Target, a mannose-6-phosphate isomerase type II C-terminal domain-containing protein: MKIVKKPWGQETWFAFTKYYVGKILFIKKGHRLSRQFHRVKHETIYTLKGKYIMELRNSKKIMKEGSVIVIPPKKIHRMYAKYGDITLVEASTPQVEDVVRLEDDYGRNK

Starting design, a 65-residue minibinder: SEELYELERLISEILEKLERTLERAKHDPEETPADVPALAGLIATLRQIRREAREERERLERAEQ

The site is a largely hydrophobic surface formed by the target's strands, including F14, Y20, T44, Y46, L48, V68, V89 and A91. The binder covers it with two helices joined by a loop. All structures and binding effects described here are computed rather than measured. Each trial is built on, and compared with, the best design so far, called the reference.

## Trial 1: L42Y

Binder L42, in helix 2, rests against target T44, Y46 and A91. The L42Y variant probably binds much less strongly. It cannot be placed reliably on the target, perhaps because a rigid phenol ring does not fit the space that leucine fills.

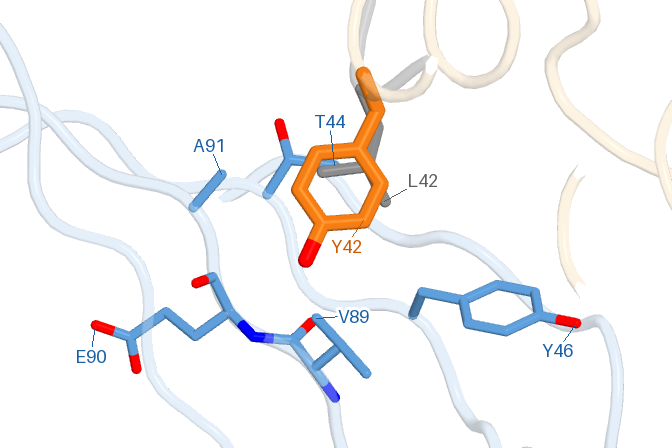
L42Y near target T44, Y46 and A91, with the old side chain in gray, the new one in orange and target residues in blue. Here and below, any dashes link polar atoms that lie close in one sampled model; some don't hold up in repeat predictions, and the text doesn't count them.

## Trial 2: L42Y/E52F

The same tyrosine is paired with a substitution at E52, a helix 2 residue that hydrogen-bonds to target Y20. The predicted interaction loses a great deal of strength against the reference, and its geometry is uncertain. Phenylalanine cannot make that hydrogen bond, but L42Y alone already causes a large loss, so the effect of E52F is unknown.

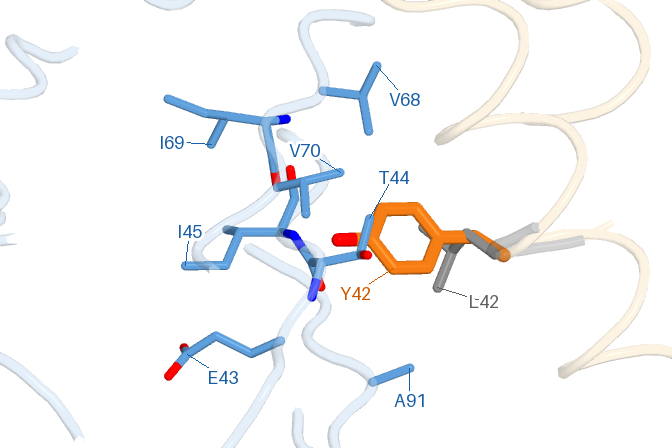
L42Y in the double variant, laid onto the earlier design's pose, with target T44, V68, V70 and A91.

## Trial 3: L42W

Tryptophan replaces the leucine facing target T44, Y46 and A91. Against the reference, L42W likely loses on binding by a wide margin. No dependable binding mode emerges, and a similar result from two aromatic residues suggests that room here is limited.

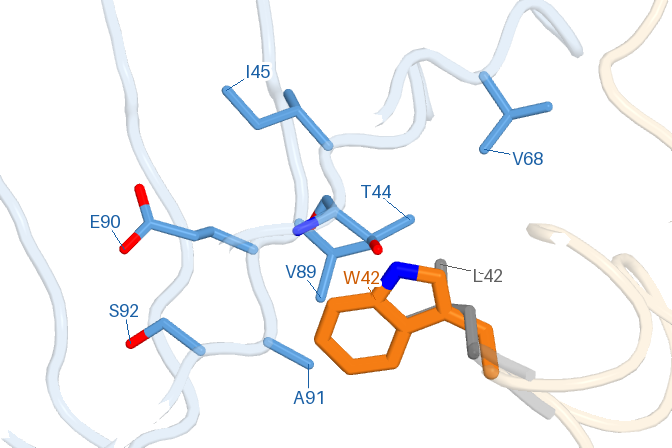
L42W laid onto the earlier design's pose, with target T44, V68, V89 and A91.

## Trial 4: A38Q/L39Y

In helix 2, A38 touches target V68, and L39 touches both Y46 and V68. Modelled engagement of the target by A38Q/L39Y wanes sharply, leaving the new contacts unresolved. Both side chains become larger and more polar, so either could disturb the fit around V68.

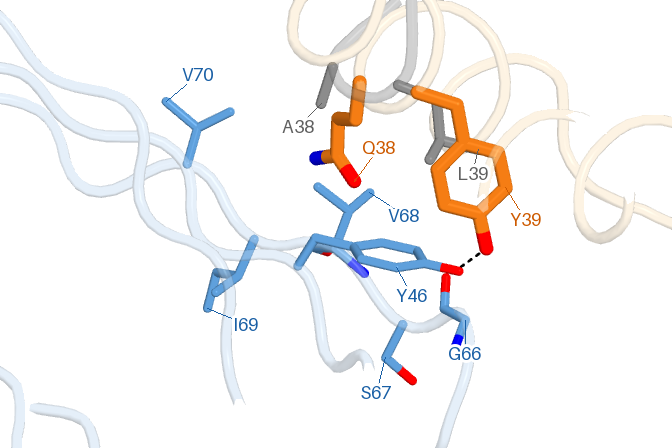
A38Q/L39Y with target Y46, G66, V68 and V70.

## Trial 5: L18K

Binder L18, in helix 1, lies against target Y46. The model says L18K greatly weakens the interface, and it gives no trustworthy arrangement of the complex. A likely cause is the cost of bringing a charged side chain out of water and into a hydrophobic contact.

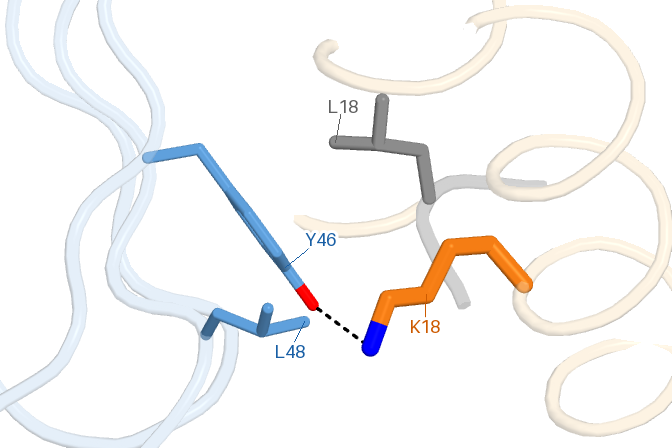
L18K with target Y46 and L48.

## Trial 6: L7I/E52D

L7 in helix 1 contacts target F14, and E52 in helix 2 hydrogen-bonds to target Y20. Relative to the reference, L7I/E52D is predicted to make a far better binder, and it becomes the new reference.

I7 now leans on target M1, and D52 keeps the bond to Y20 with a shorter side chain. Binder E3 gains a hydrogen bond to the backbone of M1, while binder L10 loses contact with target I24. The new hold on M1 may help, as may the lower flexibility of aspartate, but the two substitutions cannot be credited separately.

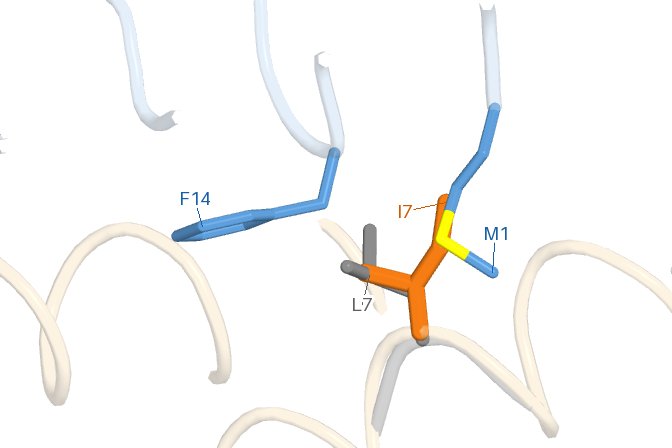
L7I with target M1 and F14.

## Trial 7: L42P

Proline replaces the helix 2 leucine that meets target T44, Y46 and A91. The L42P variant probably binds far less strongly, and its position on the target is unclear. Proline lacks the backbone NH needed within a helix, so it may distort helix 2 as well as remove leucine's contacts.

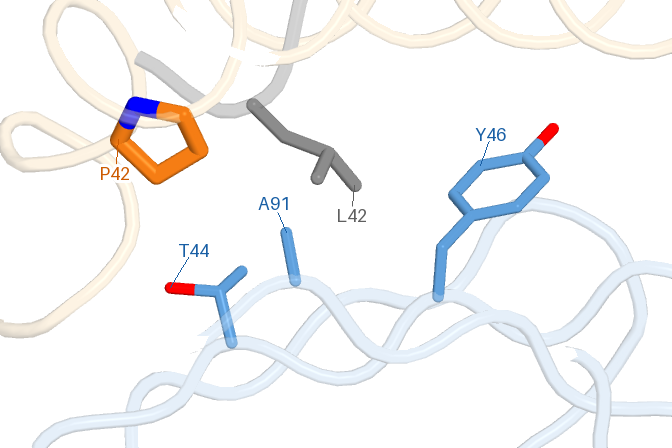
L42P with target T44, Y46 and A91.

## Trial 8: E6N/I14F

In helix 1, E6 only grazes target M1, whereas I14 nestles against L48 and V89. The computed interaction made by E6N/I14F loses much of its strength against the reference. No clear docking arrangement remains. Crowding by phenylalanine is plausible given how closely I14 meets the target, although a contribution from E6N cannot be excluded.

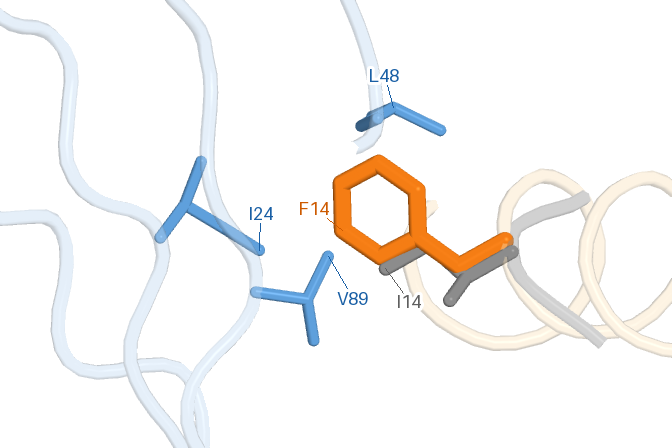
I14F with target I24, L48 and V89.

## Trial 9: L18F

Phenylalanine takes the place of the helix 1 leucine beside target Y46. Against the reference, L18F likely loses heavily on binding. The complex is too uncertain to read contacts from, but hydrophobicity alone seems insufficient here: the ring may be too bulky.

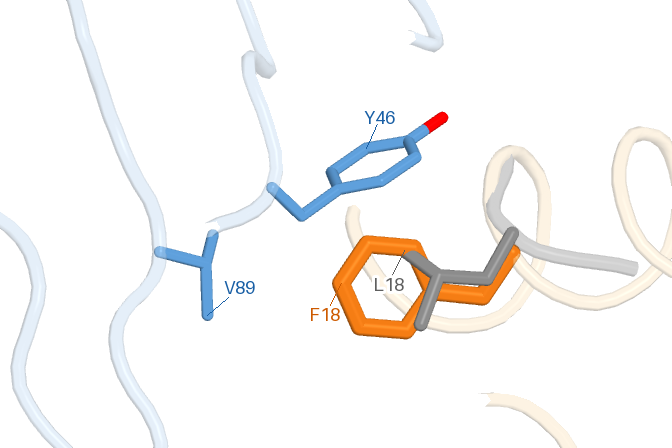
L18F with target Y46 and V89.

## Trial 10: L18V

The same leucine against target Y46 is changed to valine. Predicted engagement of the target intensifies, and L18V joins L7I/E52D in the reference.

V18 still touches Y46, so no new contact explains the gain. Taken with the lysine and phenylalanine variants, the result suggests that this position suits a side chain that is both compact and nonpolar.

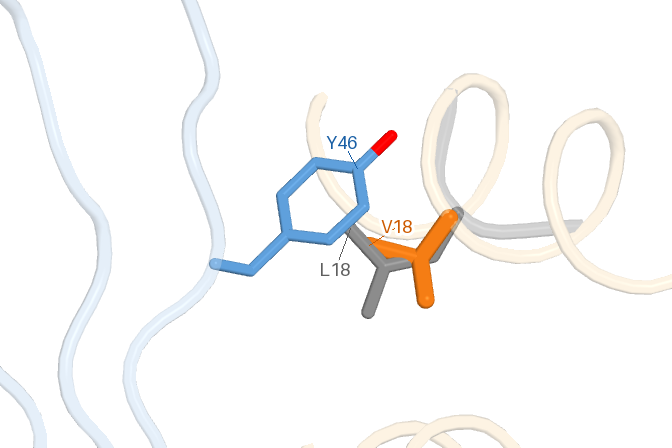
L18V with target Y46.

## Trial 11: E3Y/T21M

In helix 1, E3 hydrogen-bonds to the backbone of target M1, while T21 hydrogen-bonds to Y46 and sits against Y46 and G66. The model says E3Y/T21M severely weakens the interface, with no reliable placement of the binder. Methionine is longer than threonine and lacks its hydroxyl, and tyrosine may not reproduce the bond to M1. Either substitution could be responsible.

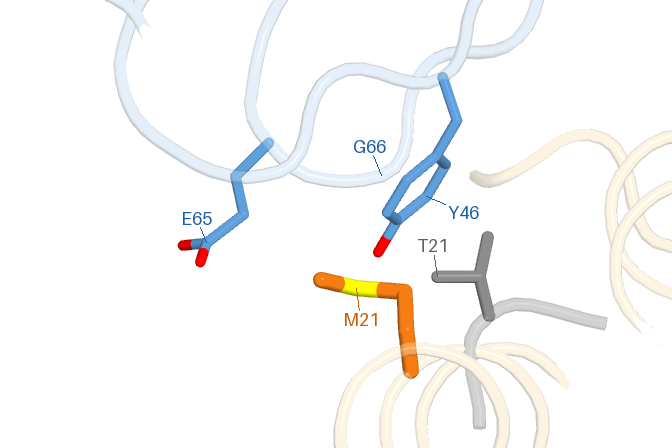
T21M with target Y46, E65 and G66.

## Trial 12: E31Y

E31, in the binder's loop, has no lasting contact with the target. Relative to the reference, E31Y is expected to make a better binder, and it is carried forward.

Y31 lies against target G66 and hydrogen-bonds to its backbone. Glycine has no side chain, which probably lets the ring approach closely. Nearby, binder E30 gains a salt bridge with target K64, and binder D35 comes into contact with V68. The gain plausibly comes from extending the interface into the loop.

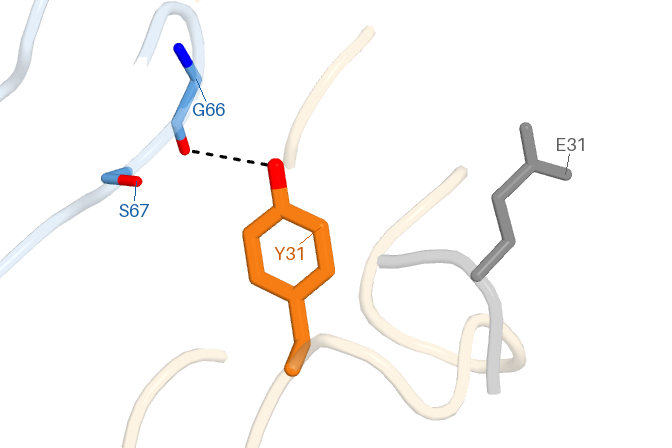
E31Y with target G66 and S67, the old binder laid onto the new pose.

## Trial 13: D28N

D28 is another binder loop residue that does not consistently reach the target. The D28N variant probably binds about as strongly as the reference and is not kept. Asparagine also stays clear of the interface, suggesting that this charge matters little.

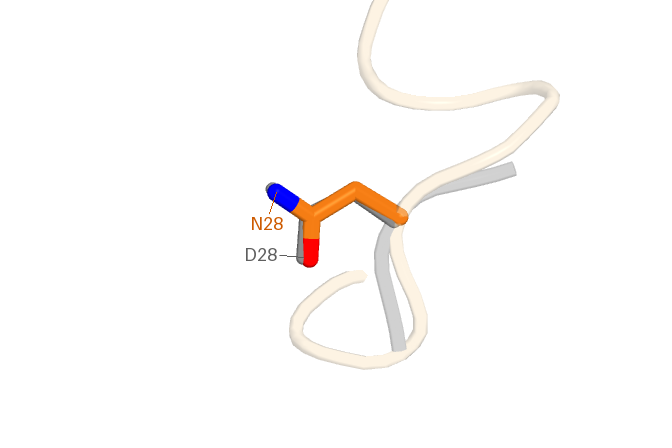
D28N, with no target residue close enough to be drawn.

## Trial 14: K17E

K17, in helix 1, hydrogen-bonds through its backbone to target Y46. The predicted interaction made by K17E roughly keeps the strength of the reference, which stays unchanged.

E17 only brushes Y46 and L48. Binder L42 also loses its contact with target T44, and binder T45 with target A91. The contacts do not explain why these losses cost so little.

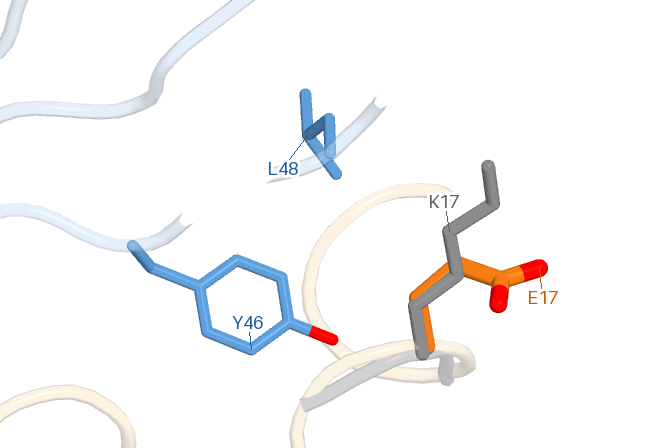
K17E with target Y46 and L48.

## Trial 15: S12D

S12 lies in helix 1 and makes no regular contact with the target. Against the reference, S12D likely ties on binding and is not adopted. Aspartate finds no partner on the target either, and its charge presumably remains in solvent.

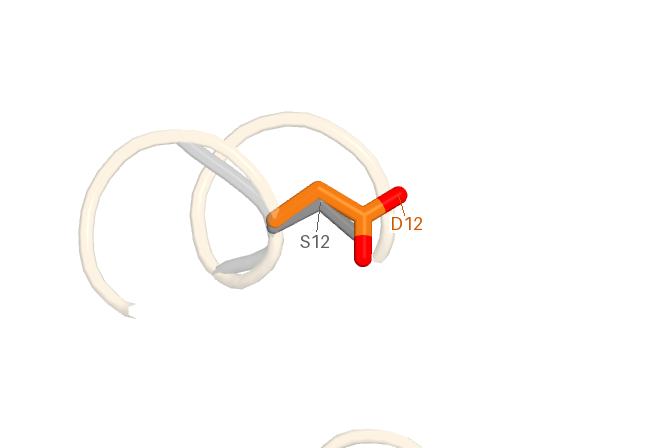
S12D, with no target residue near enough to appear.

## Trial 16: K17M

Methionine replaces the helix 1 lysine whose backbone bonds to target Y46. Modelled engagement of the target persists essentially unchanged, so the reference stands. M17 keeps the backbone bond and adds contacts with target L48 and E65, which bring no evident benefit. As with glutamate, the identity of this side chain seems to count for little.

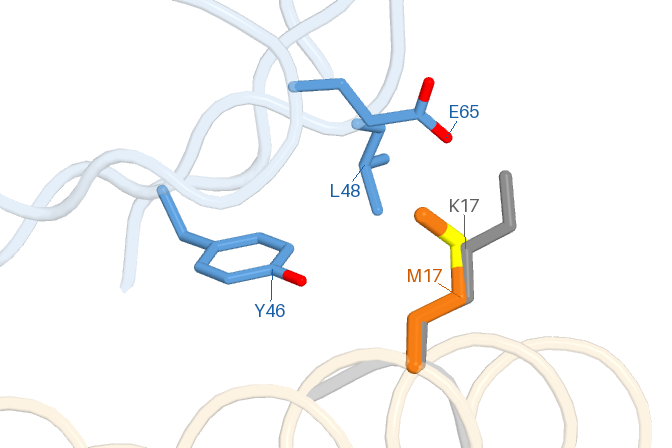
K17M with target Y46, L48 and E65.

## The best design

The best design of the series is the trial 12 variant, carrying L7I/L18V/E31Y/E52D: SEELYEIERLISEILEKVERTLERAKHDPEYTPADVPALAGLIATLRQIRRDAREERERLERAEQ

It is predicted to bind far better than the starting design, and its interface is modelled with confidence.

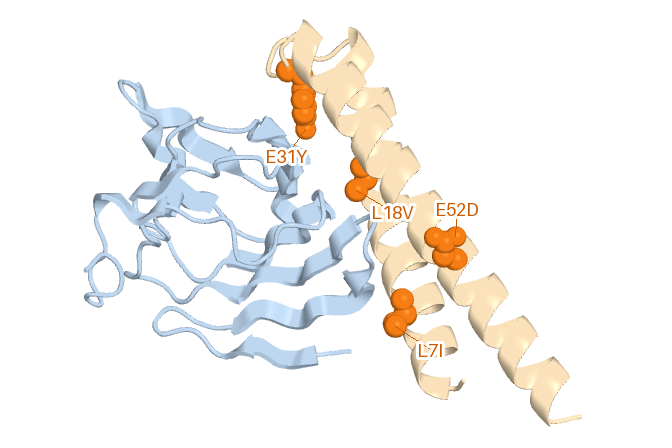
The whole final complex, with the target in pale blue, the binder in pale orange and the side chains of L7I/L18V/E31Y/E52D as orange spheres.

## What this target wants

The predictions favor aliphatic side chains of modest size at the center of the interface. Binder V18, L39 and L42 surround target Y46, with binder T21 supplying a hydrogen bond to it. Binder I14 covers target L48 and V89, and A38 meets target V68. Binder L10, I11, L46 and I49 form a second hydrophobic cluster around target F14.

At the edges, they favor a tyrosine at binder position 31 against target G66, accompanied by the salt bridge from binder E30 to target K64. They also favor binder I7 and D52, tested only as a pair, facing target M1 and Y20 respectively. Binder positions 12, 17 and 28 tolerate the substitutions tried without gaining from them.

The predictions argue against tyrosine, tryptophan or proline at binder position 42, and against lysine or phenylalanine at 18. Larger residues at 14, 21, 38 and 39 also look risky, though that evidence comes only from paired substitutions. Overall, they favor keeping the center compact and adding contact from the loop at its rim.